# A nanobody against a DUF3291 protein, change by change

A tryptophan sits in a loop at one side of the binding site on this target, a DUF3291 domain-containing protein from Bacteroidota. Nearby are a second tryptophan, on a strand, and a helical face rich in hydrophobic side chains. Nothing here is measured: all structures and binding effects are computed predictions.

Target sequence: MIVSITKIELNSYLKLIPFFKFNGQIIAELQQANCKKHKVVGSWNGKVWYTMTLWENENDINAFYRNGTHLAAMKQSAKFSSKIESRRIQNEDLIRWKEAKKLFGNN

Starting nanobody: EVQLVESGGGLVQAGGSLRLSCAASGSISSLSIMGWYRQAPGKQRVVVASILNEVYKDYSNSVKGRFTISRDNAKNTVYLQMNSLKPEDTAVYYCWLMRFTGEEYWGQGTQVTVSS

A model of the two together, with the target as the first chain:
Amino acid sequence: MIVSITKIELNSYLKLIPFFKFNGQIIAELQQANCKKHKVVGSWNGKVWYTMTLWENENDINAFYRNGTHLAAMKQSAKFSSKIESRRIQNEDLIRWKEAKKLFGNN
Amino acid sequence: EVQLVESGGGLVQAGGSLRLSCAASGSISSLSIMGWYRQAPGKQRVVVASILNEVYKDYSNSVKGRFTISRDNAKNTVYLQMNSLKPEDTAVYYCWLMRFTGEEYWGQGTQVTVSS
């Protein structure tokens, strides 16, 4: 199985209310996709967020990414974030946040 | 489940002050946004102020410099200090919480009346 991990650094000028509504839309789309599990965590100041999703294979991830609704949502995310990074690893379940954060180092 | 209970509303003369409080019950993350909306007679409910944890604050232009939002995460309570009140501040004030998922919760509201 594949774990996809995304680190999102928010734009310093971002309004949080629109960001939380946008995130709710993404979660609803994940529930309609072939995503097996997901979890999210944020930093104490709310500026750095991590998402983690579990998938059977990369084709299911790519199908979700290419969805017209998700593509439109990804374009909207550029308004909210100054930096987005992703990693994909092979694992049979979600991993601990401590291990996931190591994949990004100090960047 | 989240329940929000407001207090501190009332009648005050123009130029006066009020302090609103809202206690949240249930499982509340410090990463939830809390805040205040108001609805004046015949108008739409609009945001007044919002806060993430105890630090990240935002205000509508109409209240900047007069209102101060604060939050005590240990008590799951948000406060709105309203100074230099004007008759146009007369409204029902609603405590509000939004989870990271976009899910919203509302209090029942508290009346604030500012007489000229």
């Amino acid at each position: 199985m594949i774990v996809s991990i995304t680190k999102i650094e928010l734009n310093s000028y971002l309004k949080l209310i629109p960001f939380f509504k946008f995130n709710g839309q993404i979660i609803a789309e994940l529930q309609q996709a072939n995503c097996k599990k997901h979890k999210v965590v944020g930093s104490w100041n709310g500026k750095v967020w991590y998402t983690m999703t579990l998938w059977e294979n990369e084709n299911d991830i790519n199908a979700f990414y290419r969805n017209g609704t998700h593509l439109a949502a990804m374009k909207q995310s550029a308004k909210f974030s100054s930096k987005i990074e992703s990693r994909r690893i092979q694992n049979e379940d979600l991993i601990r946040w401590k291990e996931a954060k190591k994949l990004f180092g100090n960047n | 489940e989240v329940q929000l209970v407001e207090s501190g509303g009332g009648l005050v003369q123009a130029g006066g002050s009020l302090r609103l409080s809202c206690a949240a019950s249930g499982s509340i993350s410090s990463l939830s946004i809390m805040g205040w909306y108001r609805q004046a007679p015949g108008k739409q409910r609009v945001v007044v102020a919002s806060i993430l944890n105890e630090v990240y604050k935002d205000y509508s232009n109409s209240v900047k410099g007069r209102f101060t939002i604060s939050r005590d995460n240990a008590k799951n309570t948000v406060y709105l200090q309203m100074n230099s009140l004007k008759p146009e501040d007369t409204a029902v004030y609603y405590c509000w919480l939004m989870r990271f998922t976009g899910e919203e919760y509302w209090g029942q509201g508290t009346q604030v009346t500012v007489s000229s």

Residues are numbered sequentially along each chain, not by an antibody scheme. The target's loop tryptophan is W44, its strand tryptophan is W49, and its helical face includes L16, I17, F20, K21 and N23. Every change is made in the nanobody, and each mutant is built on and compared with the reference, the best design so far.

## I33T

Predicted binding by the I33T mutant trails that of the reference. In CDR1, I33 rests against the target's L16, I17 and F20, whereas the threonine mutant cannot be placed reliably. A shorter, polar side chain probably suits this oily patch poorly.

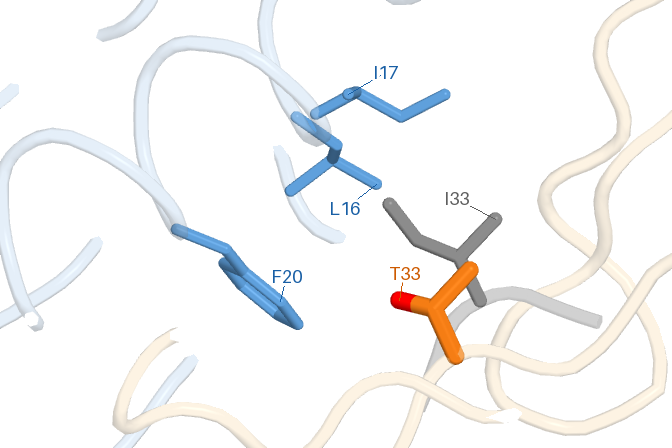
I33T beside target L16, I17 and F20, with the old side chain in gray, the new one in orange and target residues in blue. Dashes in these pictures mark polar contacts in a single prediction; the discussion ignores those that don't recur across predictions.

## L31W and F100M

With L31W and F100M in place, the target is predicted to be engaged about as well as by the reference. In CDR1, W31 keeps leucine's contacts with target G42 and W49 and adds S43 and W44. In CDR3, M100 gives up phenylalanine's packing against target F19 and N23 but retains F20, V40, W49 and a hydrogen bond from its backbone to N23. Gain and loss may cancel, or both may be minor.

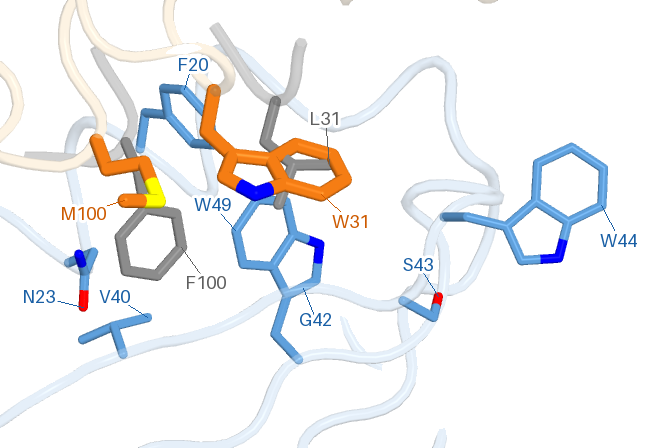
F100M and L31W with target F20, N23, V40, G42, S43, W44 and W49.

## N53W and M98W

In the N53W/M98W mutant, the modelled bond with the target is far weaker than in the reference. N53 in CDR2 normally hydrogen-bonds to the backbone of target W44, and M98 in CDR3 lies against I17, F20 and K21. The mutant has no dependable bound structure. Either bulky indole could be responsible.

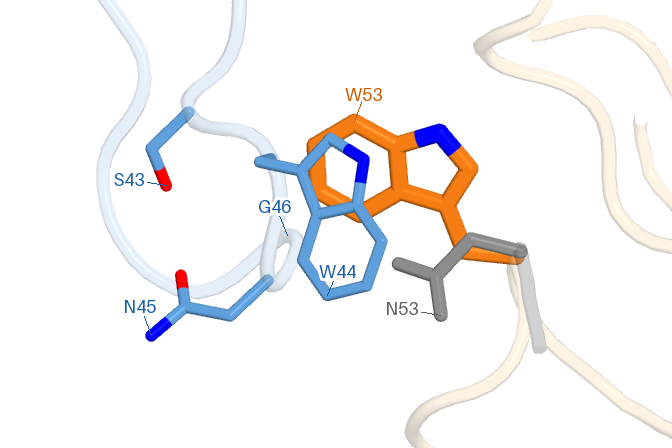
N53W, laid onto the earlier design's pose, with target S43, W44, N45 and G46.

## D58Q and R99G

Against the target, D58Q with R99G makes for an essentially unchanged predicted binder. D58 in CDR2 has no consistent partner, and glutamine only grazes target L14. Position 99 in CDR3 brushes F20 as either arginine or glycine, suggesting its side chain matters little. The nanobody's L31 gains target V40 and its L52 gains W49, without evident benefit.

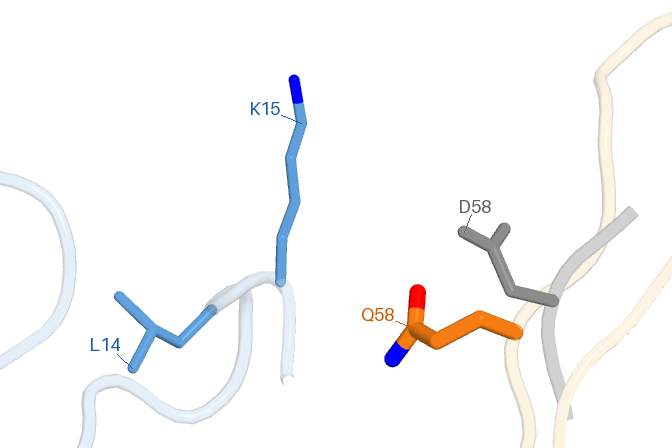
D58Q near target L14 and K15.

## Y56D and F100Y

Computed binding by the Y56D/F100Y mutant resembles that of the reference. Position 56 in CDR2 still meets target L16 as aspartate, although the neighboring V55 loses target W44. Y100 keeps F20, V40 and the backbone bond to N23, but no longer packs against F19, N23 or W49. Those contacts appear dispensable here.

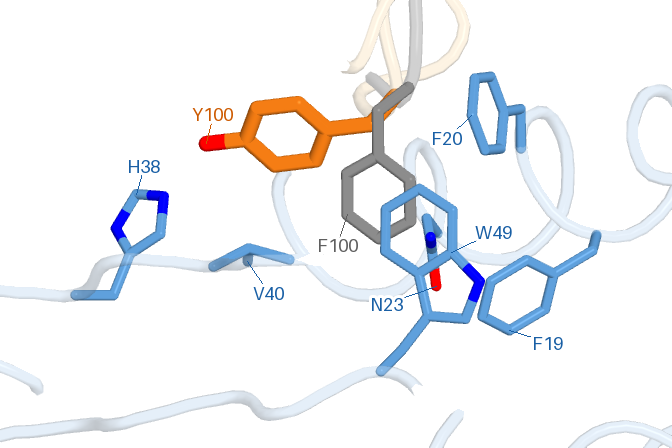
F100Y with target F19, F20, N23, H38, V40 and W49.

## Y56D and F100L

With Y56D and F100L in place, modelled engagement of the target matches the reference. D56 now trades tyrosine's contact with target L16 for a hydrogen bond to the G46 backbone, and nanobody V55 again loses W44. L100 keeps F20, V40, W49 and the backbone bond to N23, so position 100 seems not to need an aromatic ring.

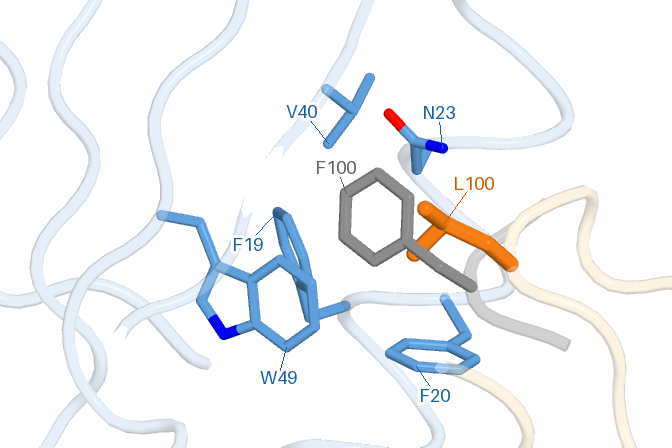
F100L with target F19, F20, N23, V40 and W49.

## L52F

In the L52F mutant, the predicted bond with the target is stronger than in the reference. Leucine at this CDR2 position reaches only target L16, while phenylalanine also reaches F20, G46 and W49. The larger, flat ring plausibly fills the space between helix, loop and strand. The nanobody's F100 also gains target I27. This mutant becomes the reference.

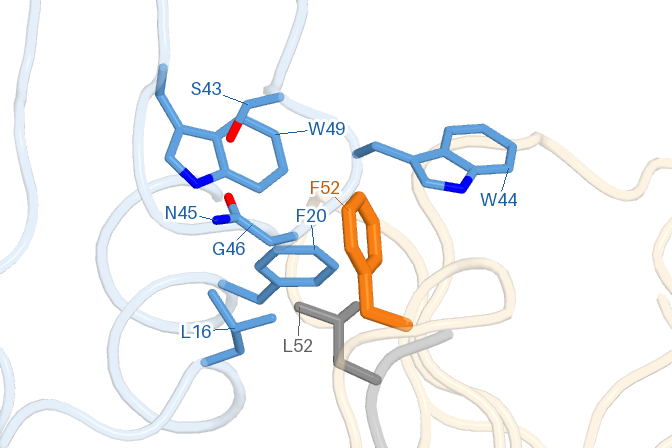
L52F with target L16, F20, S43, W44, N45, G46 and W49.

## N53D

Against the target, N53D makes for a worse predicted binder. In the reference, N53 lies against target W44 and hydrogen-bonds to its backbone, while aspartate holds no lasting contact. The two are similar in size, but aspartate is charged and cannot donate a side-chain hydrogen bond, which may be what this loop requires. Nearby, nanobody F52 loses target F20, and Y56 shifts from L14 and L16 toward Y13.

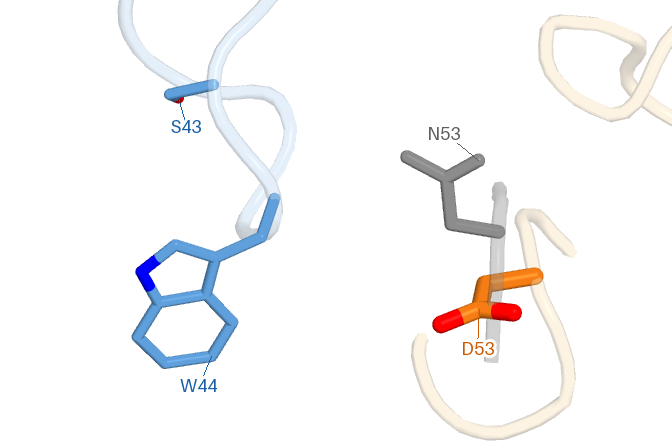
N53D beside target S43 and W44.

## M98W

Modelled binding by the M98W mutant falls far behind that of the reference. Methionine fits against target I17, F20 and K21, but tryptophan leaves the binding arrangement uncertain. The indole is probably too large for this spot on the helix, which could also account for the earlier N53W/M98W result.

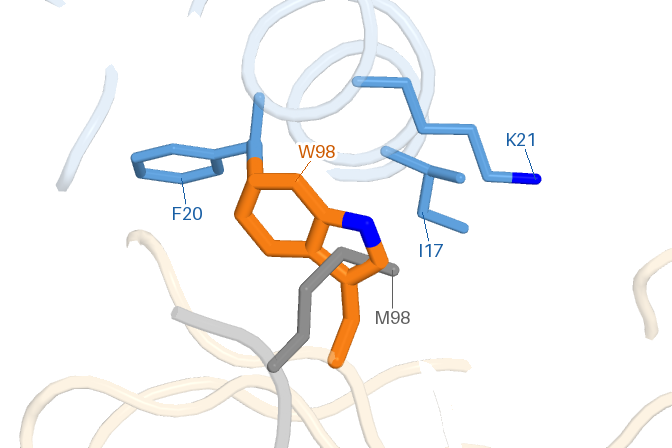
M98W with target I17, F20 and K21.

## N53A and R99K

With N53A and R99K in place, the target is predicted to be engaged less well than by the reference. Alanine loses asparagine's hydrogen bond and only skims target W44, while lysine stays as marginal to F20 as arginine. Given the N53D result, the missing amide is the likelier cause, though this pair does not isolate it.

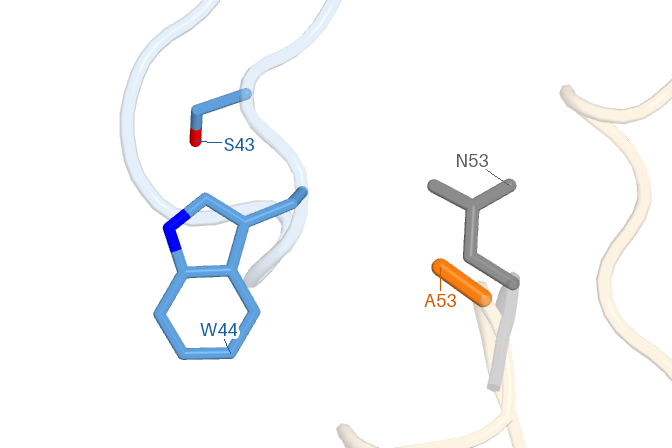
N53A beside target S43 and W44.

## Y56H and D58E

In the Y56H/D58E mutant, the computed bond with the target is about as strong as in the reference. Histidine keeps tyrosine's contacts with target L16 and N45, and moves its hydrogen bond from the backbone of L14 to that of N45. D58, which in this reference forms a salt bridge with target K15, gives way to a glutamate that touches K15 and bonds to the L16 backbone. These polar links seem interchangeable.

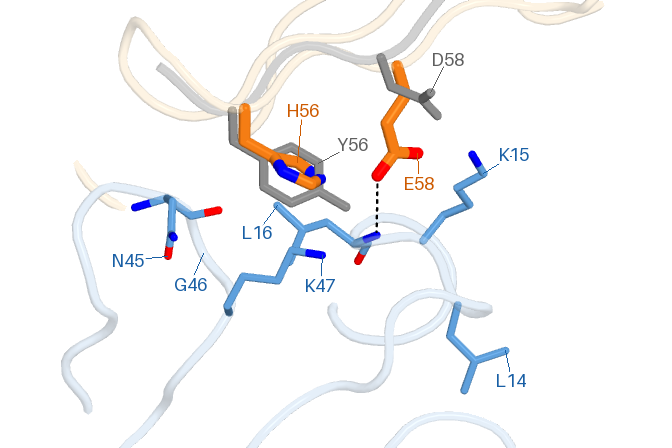
Y56H and D58E with target L14, K15, L16, N45, G46 and K47.

## F52Y

Against the target, F52Y makes for a predicted binder much like the reference. Tyrosine preserves the contacts with target L16, F20, G46 and W49 and adds N45. The ring appears to do the work, with the hydroxyl merely tolerated. F52 stays.

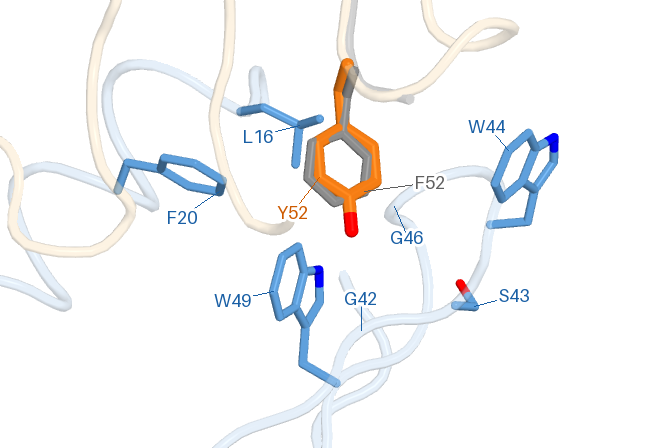
F52Y with target L16, F20, G42, S43, W44, G46 and W49.

## S50K and G102S

Predicted binding by the S50K/G102S mutant is similar to that of the reference. In CDR2, lysine settles against target I17, which serine only approaches. In CDR3, S102 remains, like glycine, at the fringe of F20 and K21, and also nears G24. Nanobody F52 trades target F20 for N45 and Y56 moves toward Y13, so the contacts rearrange with no net gain.

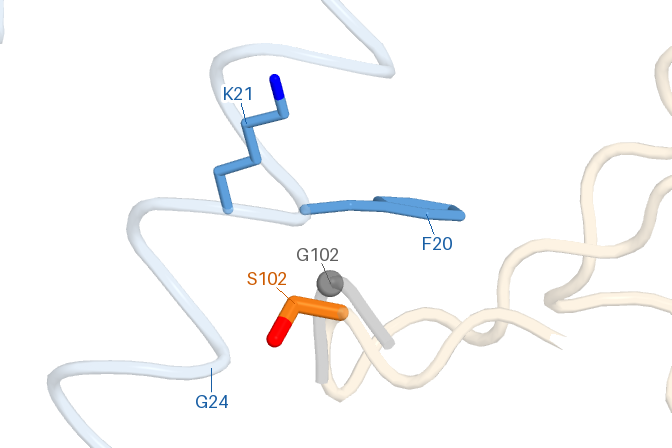
G102S near target F20, K21 and G24.

## D58A and R99L

With D58A and R99L in place, computed engagement of the target is on a par with the reference. Alanine gives up the salt bridge to target K15 and just grazes L14, while L99, like arginine, hardly meets F20. Nanobody F52 and Y56 shift as in the previous mutant. The salt bridge seems worth little, perhaps because water competes for both charges.

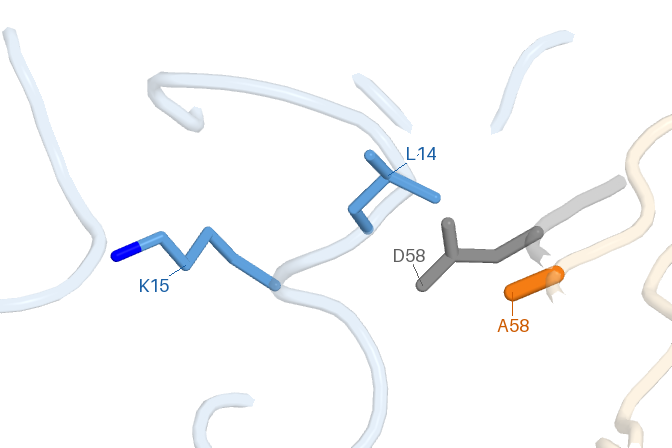
D58A near target L14 and K15.

## D58S and G102I

In the D58S/G102I mutant, the predicted bond with the target is much weaker than in the reference. D58's salt bridge to target K15 and G102's light touch on F20 and K21 give way to a complex that cannot be modelled with confidence. Other mutants tolerate losing the aspartate, so suspicion falls on isoleucine, which may crowd the helix or distort CDR3 where serine does not. Neither change is tested alone.

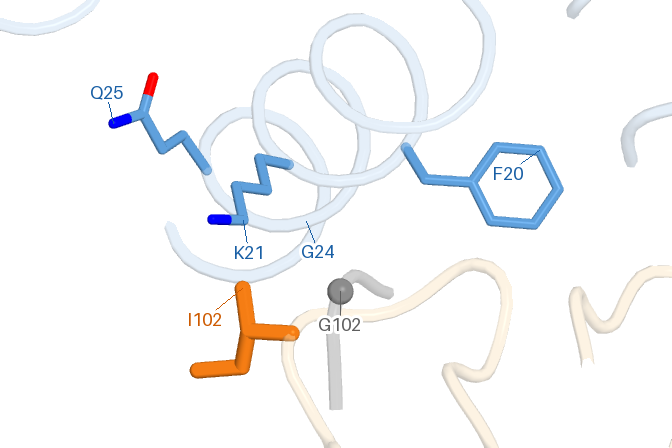
G102I near target F20, K21, G24 and Q25.

## D58R and M98F

Against the target, D58R with M98F makes for a better predicted binder. Arginine leaves target K15 to lie along L14 and hydrogen-bond to its backbone, a bond nanobody Y56 gives up as it turns toward Y13. F98 meets the same I17, F20 and K21 as methionine, perhaps more snugly and without tryptophan's bulk. Nanobody L31 and T101 also pick up target G42 and I27, respectively. The credit cannot be divided, and both changes enter the reference.

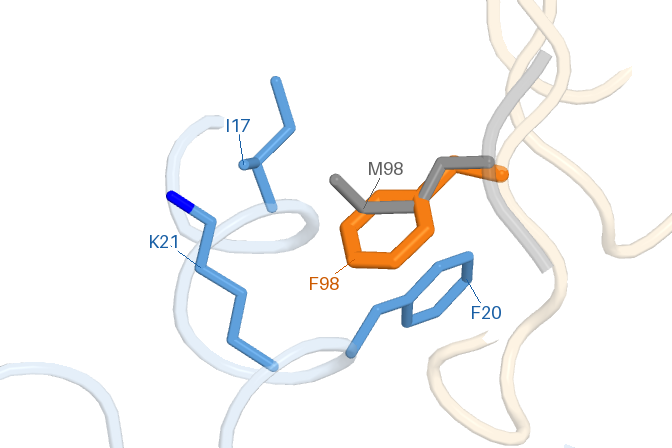
M98F with target I17, F20 and K21.

## W96I and T101L

Computed binding by the W96I/T101L mutant trails that of the reference by a wide margin. In CDR3, W96 covers target I17, which isoleucine fails to hold, while L101 keeps threonine's contact with I27 and adds V40. Nanobody F98 loses F20 and K21, although E104 gains a salt bridge to K21. The grip on the helix appears disrupted, but either change could be the cause.

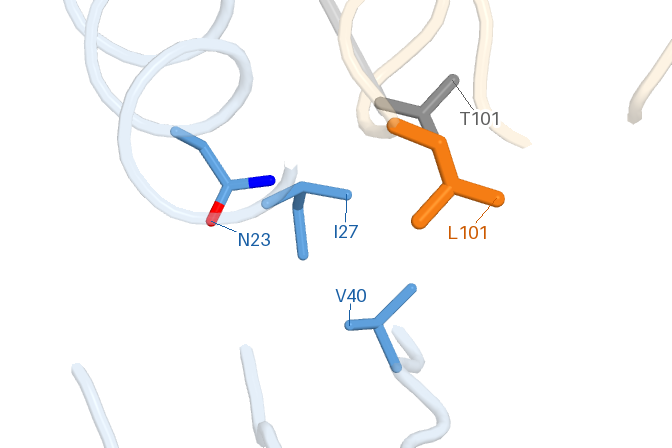
T101L with target N23, I27 and V40.

## F52L and R58K

With F52L and R58K in place, the target is predicted to be engaged far less well than by the reference. Leucine keeps only target L16, losing F20, N45, G46 and W49. Lysine still touches L14 but lacks arginine's hydrogen bond to its backbone. The L52F result suggests that the lost ring matters, and the lost bond may add to the cost.

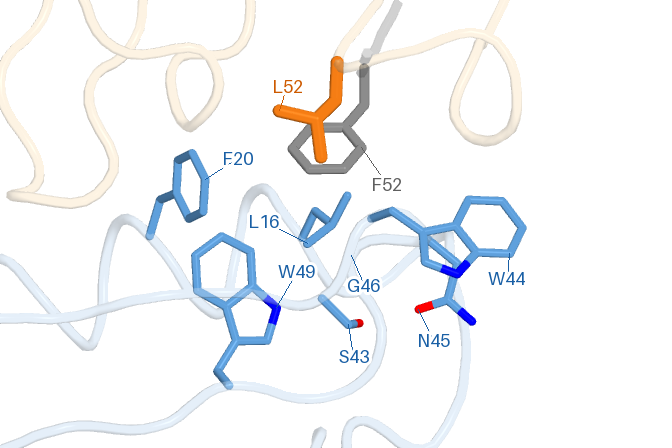
F52L with target L16, F20, S43, W44, N45, G46 and W49.

## S30R and F100P

In the S30R/F100P mutant, the modelled bond with the target is stronger than in the reference. Position 30 in CDR1 only brushes target W44, before and after. Proline keeps phenylalanine's contacts with F20, V40 and W49 and the backbone bond to N23, presumably through its carbonyl. The contacts do not explain the gain. Proline may stiffen CDR3 in a useful shape, but neither change is isolated. Both are kept.

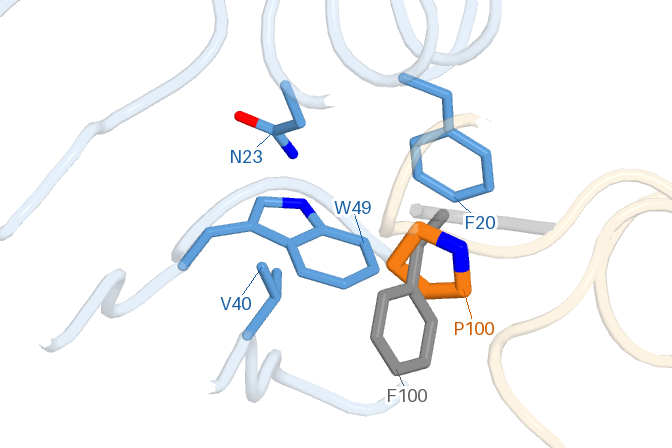
F100P with target F20, N23, V40 and W49.

## The resulting nanobody

The best design carries S30R, L52F, D58R, M98F and F100P. It is predicted to bind far better than the starting nanobody, with a confidently modelled interface.

Its sequence: EVQLVESGGGLVQAGGSLRLSCAASGSISRLSIMGWYRQAPGKQRVVVASIFNEVYKRYSNSVKGRFTISRDNAKNTVYLQMNSLKPEDTAVYYCWLFRPTGEEYWGQGTQVTVSS

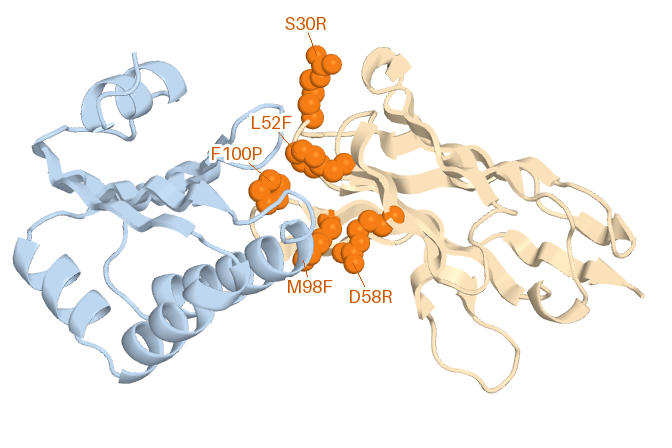
The whole final complex, with the target in pale blue, the nanobody in pale orange and side chains that differ from the start as orange spheres.

## What this target wants

The predictions favor hydrophobic cover of the target's helix around L16, I17 and F20, supplied by nanobody I33, W96 and F98. They favor an aromatic ring at 52, phenylalanine or tyrosine, reaching from target L16 to G46 and W49, and asparagine at 53 to bond with the W44 backbone. Arginine at 58, bonded to the backbone of target L14, is favored in combination with F98.

Position 100 accepts varied side chains, all of which keep target F20, V40 and the backbone bond to N23. Proline is favored there when paired with R30. Positions 56 and 99 appear permissive, and extra contacts alone do not ensure better predicted binding.

The predictions argue against threonine at 33, aspartate at 53, tryptophan at 98 and a return to leucine at 52. Alanine at 53, isoleucine at 102 and the W96I/T101L pair are also best avoided, though that evidence comes only from double mutants.